# Designing a minibinder against a Kordia HPt domain-containing protein

The target is an HPt domain-containing protein from Kordia.

Target sequence: MQLDSPNLSYIKELADGDAEFEASLIAILKKELPKEKEAFLESIRKQNYQNSAAHVHKIKHKISILGLEKSYDFAIAFEEDLKNDNPEQYDTFLKILQNMEEFLTTI

Starting binder sequence: MSEFEKAYETFKRLAKEGNEKAIEEFLLDLGKEVAGGYAEAENIEKAFREFFKGYREVVKNLKSFDDEEIKAILAHILKMFLEYVKSQ

Predicted structure:
């Protein structure tokens, strides 16, 4: 699957020129995404896939905030896979998370 | 607890309930408090209804945001509405 790239289009549209809000939302994402990623990774290590699905449910909204339309659709399907105890596409989801974190370090 | 923190707690509760109409009316009440010195009350309500059209989609999806994001969105909306009223 070819992954889309994180971007600020949605954040900038919502901010509508409010630079303070844009900066605040970016700061929240930088703080919370690593915590949510670690919680997801721990749930996978414990093979608690129902809990993993709950973490994906929370993370997919941050995926949409970073303008990742294709990755959001993938996250919907992956959440459902996890509810059925199928972690097969874990590596793809991890790459999405890594792309988001890398992008956040550049801004 | 500051007035903004009290407003945030109410806003967060309404966001979790997903009642779009209640959210709009709550924001109007806050808008009257924030902008009350800049225009007559009837004009503030008219301004708010036009302004709010641009925020309908984010309010529809407000339940999906984390608590900190909801708090930032409230501050943003009030700031932008005050600027909107001042520009009229």
């Amino acid at each position: 699957m070819q992954l889309d790239s994180p971007n600020l289009s949605y954040i900038k549209e919502l901010a509508d020129g409010d630079a303070e809000f844009e900066a605040s939302l970016i700061a929240i994402l930088k703080k919370e995404l690593p915590k949510e990623k670690e919680a997801f990774l721990e749930s996978i290590r414990k093979q608690n896939y129902q809990n993993s699905a709950a973490h994906v449910h929370k993370i997919k909204h941050k995926i949409s905030i970073l303008g990742l339309e294709k990755s959001y659709d993938f996250a919907i399907a992956f959440e459902e896979d996890l509810k059925n105890d199928n972690p097969e596409q874990y590596d793809t989801f991890l790459k999405i998370l890594q792309n988001m974190e890398e992008f956040l370090t550049t801004i | 607890m500051s007035e903004f923190e009290k407003a945030y707690e109410t806003f967060k509760r309404l966001a979790k309930e997903g009642n779009e109409k209640a959210i709009e009316e709550f924001l109007l009440d806050l808008g009257k408090e924030v902008a009350g010195g800049y225009a007559e009350a009837e004009n503030i309500e008219k301004a708010f209804r036009e302004f709010f059209k641009g925020y309908r989609e984010v309010v529809k999806n407000l339940k999906s945001f984390d608590d900190e994001e909801i708090k930032a969105i409230l501050a943003h909306i009030l700031k932008m509405f005050l600027e909107y009223v001042k520009s009229q």

All structures and binding outcomes described here are computed predictions, not measurements.

## S64->D

Could S64->D in the binder weaken its interaction with the target? Unlikely; it is predicted to strengthen it. At position 64, in the binder's third helix, serine and aspartate both rest against target H61. A carboxylate may be a better polar partner for that histidine, but the unchanged contact leaves the reason open. This variant becomes the current lead.

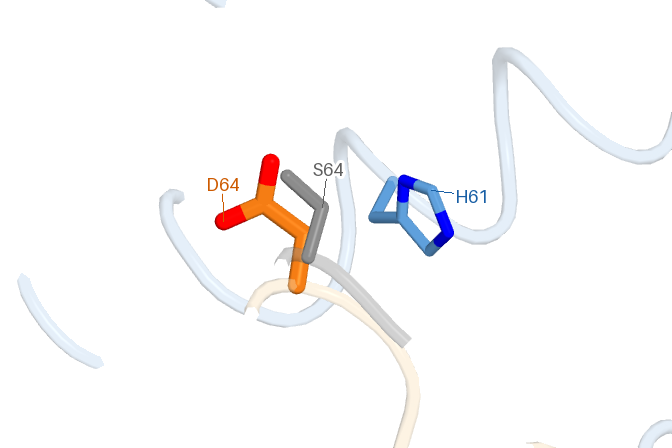
S64->D beside target H61, with the old side chain in gray, the new one in orange and the target residue in blue. Only one of the repeated predictions is pictured each time, with dashes for its possible hydrogen bonds; only those that persist from model to model count as bonds in the text.

## E68->D

What consequence does E68->D have for binding? Essentially none is predicted. In the binder's fourth helix, E68 touches target I28 and forms a salt bridge with target K31, while lying near the like charge of target E32. The shorter aspartate loses the salt bridge and keeps the rest, which suggests that this charge pair contributes little. The current lead keeps E68.

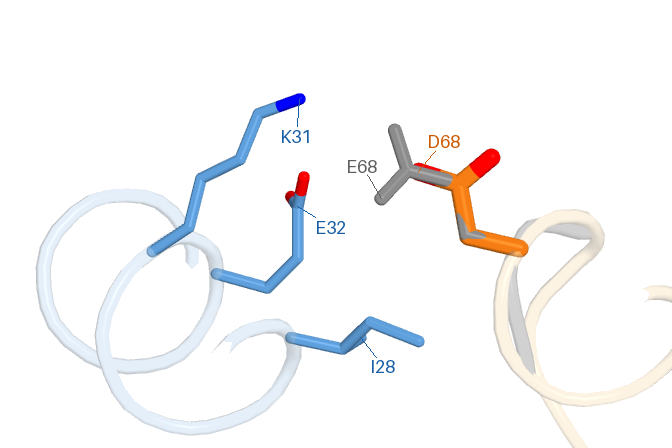
E68->D with target I28, K31 and E32.

## D64->Q + D66->P

Is D64->Q + D66->P likely to make the binder stickier? No, it is predicted to be far less sticky. In the current lead, D64 lies against target H61, and the loop residue D66 forms a salt bridge with target K62. The variant cannot be placed reliably on the target, so its contacts are unknown. Proline removes a charge and may distort the loop, but neither substitution can be blamed alone. Both are dropped.

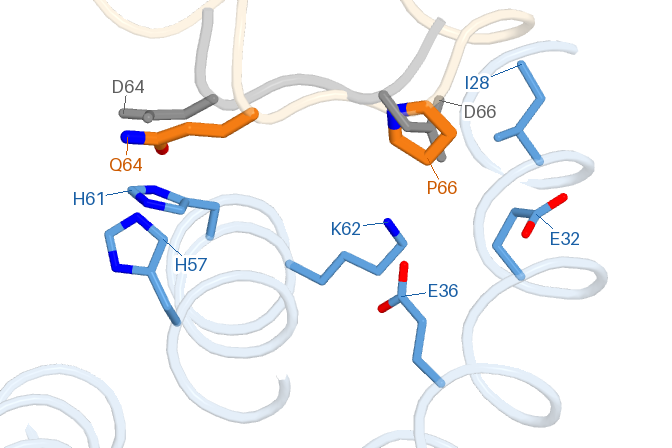
D64->Q + D66->P with target I28, E32, E36, H57, H61 and K62.

## Y55->M

Should we worry that Y55->M might harm binding? Yes, binding is predicted to worsen. Y55, in the binder's third helix, only grazes target L14, and methionine makes no lasting contact with the target. So light a touch hardly explains the loss; the aromatic ring may also support neighboring binder side chains. Tyrosine stays.

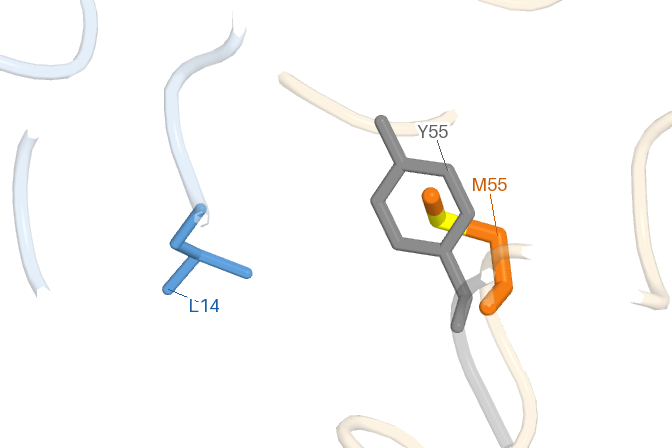
Y55->M beside target L14.

## M80->H

Does binding get better or worse with M80->H? Far worse, according to the prediction. M80, in the binder's fourth helix, lies against D16 in a target loop. Histidine replaces that packing with a hydrogen bond to the backbone of the same residue. Flexible methionine may fit this surface better than a rigid polar ring, whose new bond must also repay the cost of shedding water. The current lead keeps M80.

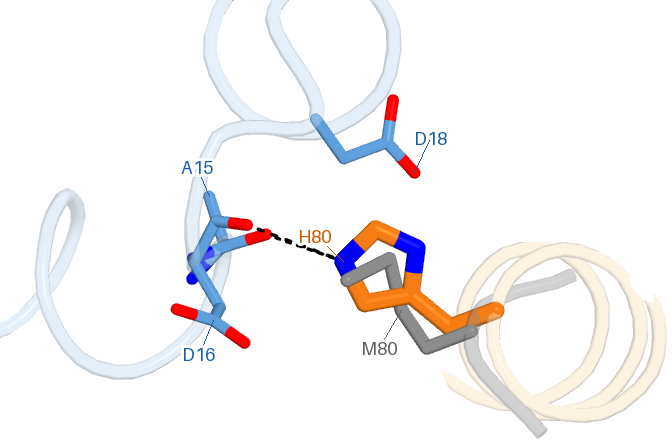
M80->H with target A15, D16 and D18.

## V58->F

Could V58->F weaken the interaction? Yes, it is expected to weaken it. Valine and phenylalanine both contact target L14 from the binder's third helix, so the contacts do not explain the difference. One possibility is that the space suits a compact hydrophobic side chain and holds a large ring awkwardly. V58 is retained.

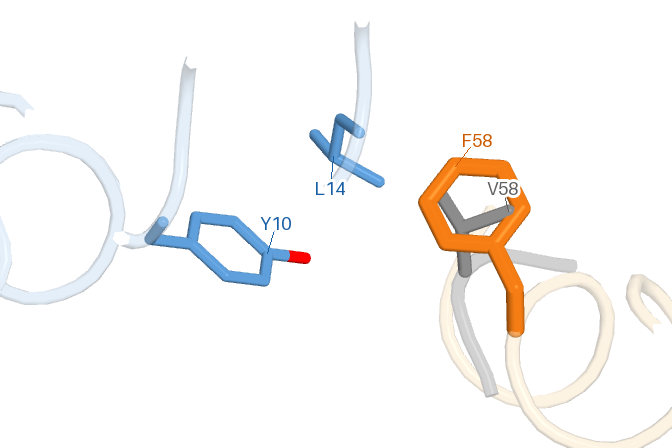
V58->F with target Y10 and L14.

## F65->W

What does F65->W do to binding? Predicted binding becomes stronger. From the loop between the binder's third and fourth helices, F65 contacts target H61 and I65. Tryptophan keeps target H61 and trades target I65 for L14.

Other binder residues gain contacts too: D64 hydrogen-bonds to target H57, E69 hydrogen-bonds to target H61, and I73 reaches target L14. The larger ring may help the surrounding interface settle more closely. This variant, carrying D64 and W65, becomes the current lead.

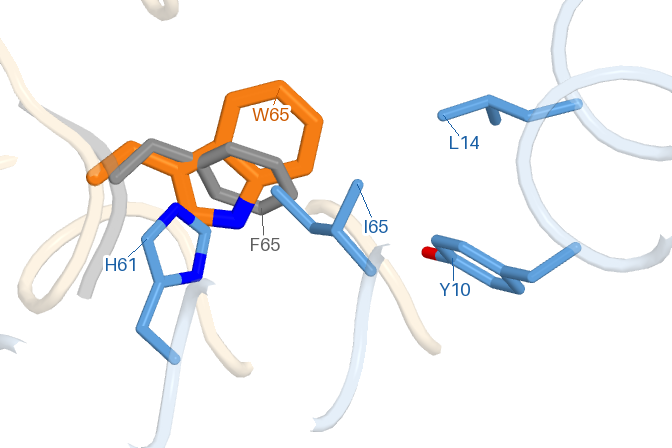
F65->W with target Y10, L14, H61 and I65.

## D64->E + E69->M

Is D64->E + E69->M likely to make the binder stickier? Yes, it is predicted to be stickier. The longer E64 preserves the hydrogen bond to target H57 and adds packing against target H57 and H61. In the binder's fourth helix, M69 gives up glutamate's hydrogen bond to target H61 and salt bridge with target K62. It keeps contact with target L25 and I28 and extends to target L29 and I65. Meanwhile, binder W65 exchanges target H61 for I65.

These leucines and isoleucines plausibly suit a long nonpolar side chain, although the gain belongs to the pair of substitutions. Both enter the current lead.

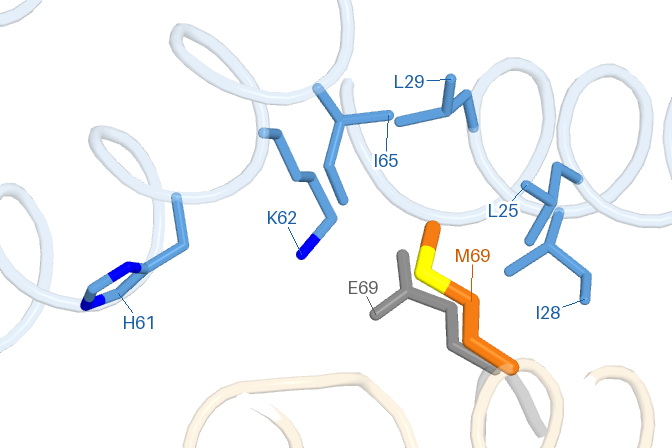
E69->M with target L25, I28, L29, H61, K62 and I65.

## D66->E

Is there reason to fear that D66->E spoils binding? No, it seems to leave predicted binding alone. The binder's loop residue D66 forms a salt bridge with target K62, touches target E32, and sits near the negative charges of target E32 and E36. Glutamate keeps this arrangement and adds packing against target I28 and K62. With the same mix of attraction and repulsion, extra reach apparently buys little. D66 stays.

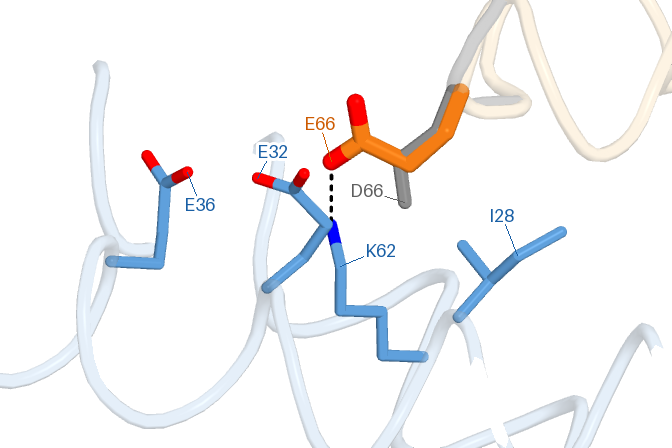
D66->E with target I28, E32, E36 and K62.

## I73->R

Is binding better or worse with I73->R? It is predicted to be far worse. I73, in the binder's fourth helix, nestles against the hydrophobic target residues L14 and F21. Arginine still touches F21 and hydrogen-bonds to the backbone of L14, but binder H76 loses its own bond to that backbone. Binder V58 also loses target L14, and binder W65 shifts from target I65 to F21.

A long, charged side chain probably fits this greasy patch poorly and unsettles its neighbors. The current lead keeps I73.

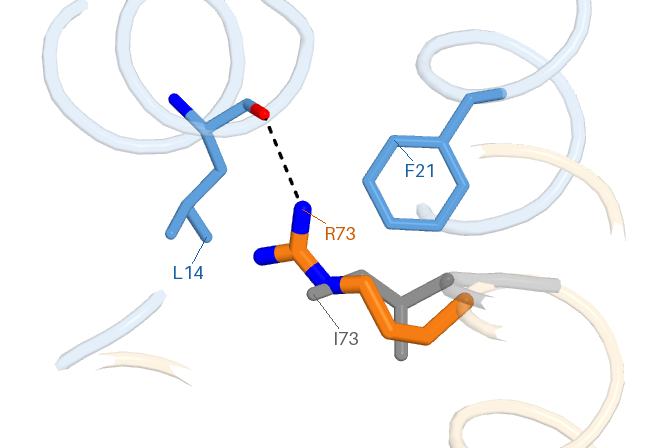
I73->R with target L14 and F21.

## D66->Y + M69->V

Could D66->Y + M69->V weaken the interaction? Yes, the predicted weakening is large. Binder Y66 loses the salt bridge but spreads across target I28, L29, E32, E36 and K62, hydrogen-bonding to E36. The shorter binder V69 holds target L25 and I28 while falling short of L29 and I65.

Elsewhere, binder E64 gains a backbone hydrogen bond with target K62, and binder W65 meets target L25. Yet binder V58, W65 and I73 all lose target L14. The new contacts may not compensate for the lost hydrophobic packing, though the two substitutions' effects cannot be separated. Neither is kept.

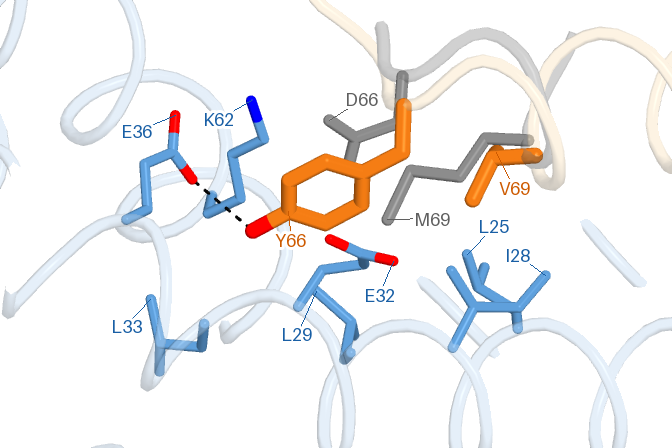
D66->Y + M69->V with target L25, I28, L29, E32, L33, E36 and K62.

## D66->S

What consequence does D66->S have for binding? Predicted binding is about the same. Serine gives up the salt bridge with target K62 but removes the repulsion from target E32 and E36, and it hydrogen-bonds to E32. Binder M69 also gains contact with target K62. These changes may roughly cancel, suggesting that position 66 does not need a charge. The current lead remains as it is.

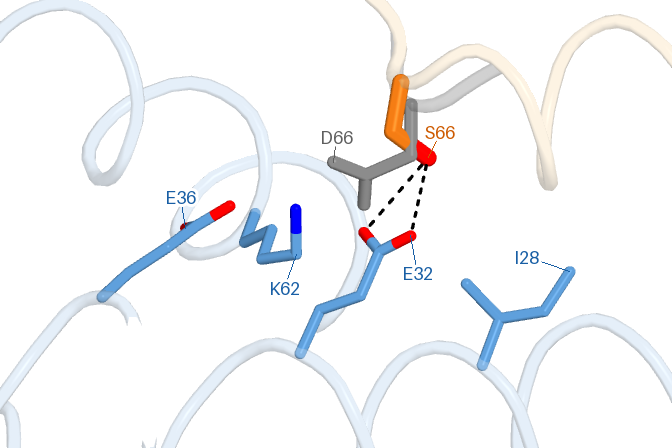
D66->S with target I28, E32, E36 and K62.

## M69->Q

Is M69->Q likely to make the binder stickier? No, it is expected to be less sticky. Glutamine still contacts target L25 and I28 and adds a hydrogen bond to the L25 backbone, but it loses target L29 and I65. Binder W65 gains packing and a hydrogen bond with target H61. Since glutamine and methionine are similar in length, the result suggests that nonpolar character matters at this site. M69 stays.

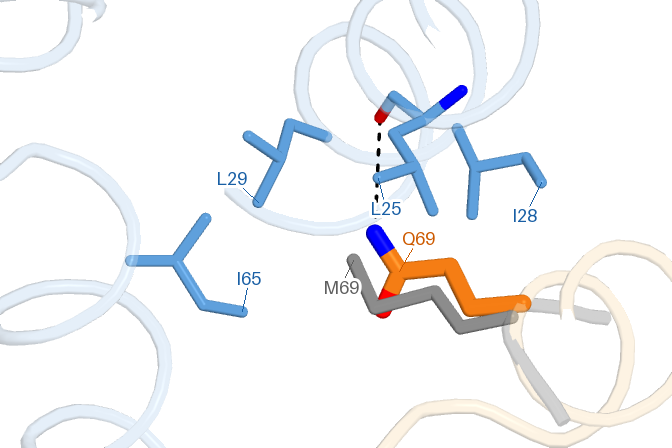
M69->Q with target L25, I28, L29 and I65.

## I73->L + H76->M

Should we worry that I73->L + H76->M might harm binding? Yes, binding is predicted to worsen greatly. Binder L73 keeps target F21 but loses target L14. One turn along the binder's fourth helix, M76 contacts target A15, D18 and F21 as histidine does, but lacks its hydrogen bonds to target D18 and the L14 backbone. Binder K79 also stops packing against target D18. The missing bonds, the poorer packing or both could be responsible. Neither substitution is carried forward.

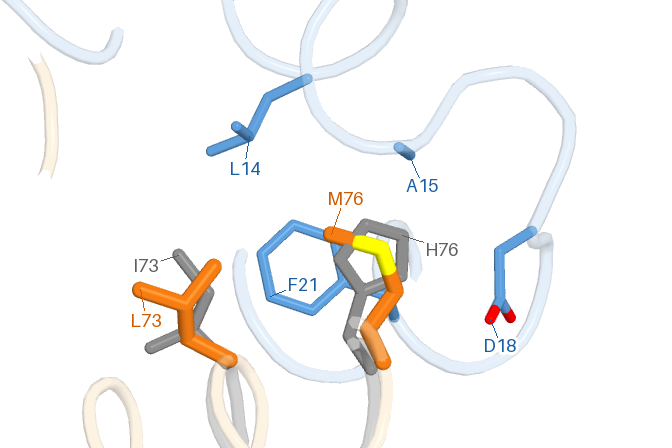
I73->L + H76->M with target L14, A15, D18 and F21.

## E64->H

Does binding get better or worse with E64->H? Most likely neither, by the prediction. Binder E64 hydrogen-bonds to target H57 and lies against target H57 and H61. Histidine leaves H57, instead both touching and hydrogen-bonding to H61, while binder D66 gains contact with target I28. One polar interaction seems to stand in for another, so a negative charge appears unnecessary here. The current lead keeps E64.

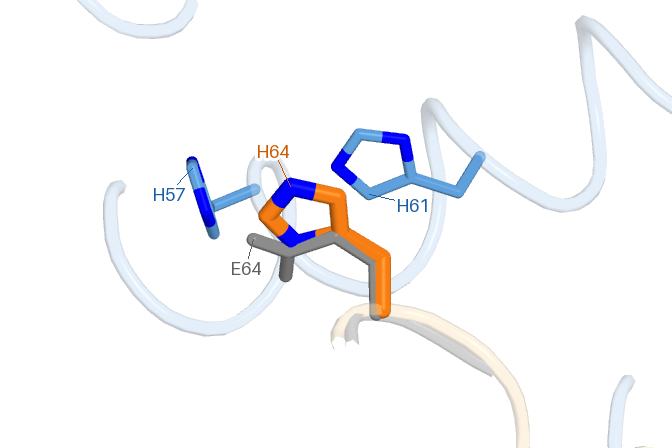
E64->H with target H57 and H61.

## H76->V

Could H76->V weaken the interaction? Yes, it is predicted to weaken it severely. Binder H76 sits against target A15, D18 and F21 and hydrogen-bonds to target D18 and the L14 backbone. With valine, no dependable bound arrangement emerges, so there are no new contacts to compare. Valine's short side chain cannot form those bonds, which suggests that histidine's reach and polar ring help anchor the binder. H76 stays.

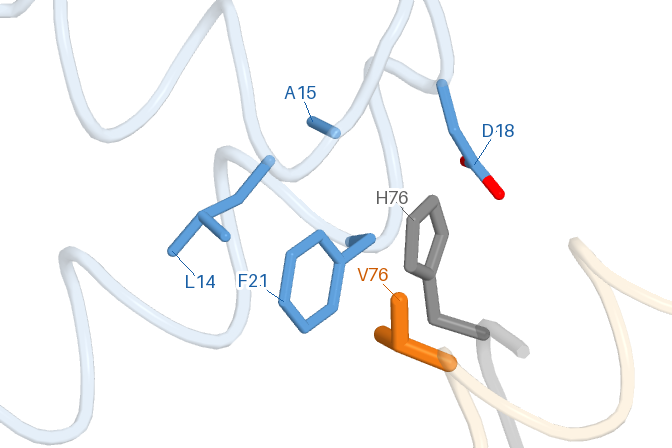
H76->V with target L14, A15, D18 and F21.

## The final design

The best design overall is the variant produced by D64->E + E69->M. Relative to the starting binder it carries S64->E + F65->W + E69->M. It is predicted to bind far better than the start, and its interface is modelled with confidence.

Final binder sequence: MSEFEKAYETFKRLAKEGNEKAIEEFLLDLGKEVAGGYAEAENIEKAFREFFKGYREVVKNLKEWDDEMIKAILAHILKMFLEYVKSQ

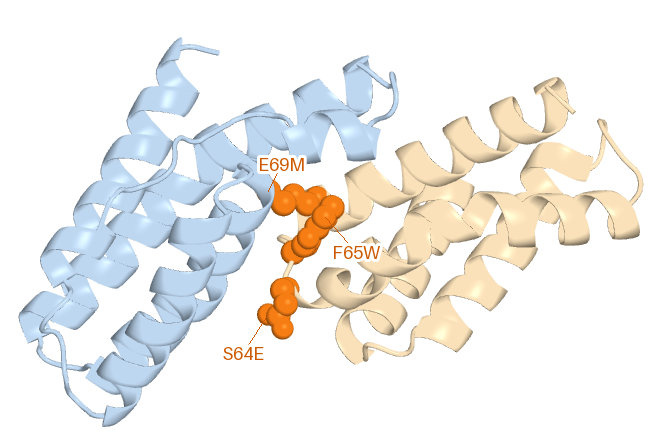
The whole final complex, with the target in pale blue, the binder in pale orange and the side chains that differ from the start as orange spheres.

## What this target wants from a binder

The predictions favor well-fitted hydrophobic side chains on the target's helices. Around target L14 and F21, that means tyrosine at binder position 55, compact valine at 58, tryptophan at 65 and isoleucine at 73. Against target L25, I28, L29 and I65, they favor long, nonpolar methionine at binder position 69.

Near the target loop containing D16 and D18, they favor binder H76, which combines packing with hydrogen bonds, and flexible binder M80. Other binder positions allow more freedom: aspartate beats serine at 64, where glutamate and histidine perform alike; 66 accepts aspartate, glutamate or serine; and 68 accepts either acidic residue.

In the binder, the predictions argue against methionine at 55, phenylalanine at 58 and glutamine at 69, and strongly against arginine at 73, valine at 76 and histidine at 80. Proline or tyrosine at 66 also deserves caution, though each appears only alongside another substitution. Overall, they favor preserving the hydrophobic fit and the bonds of binder H76 over adding new hydrogen bonds at their expense.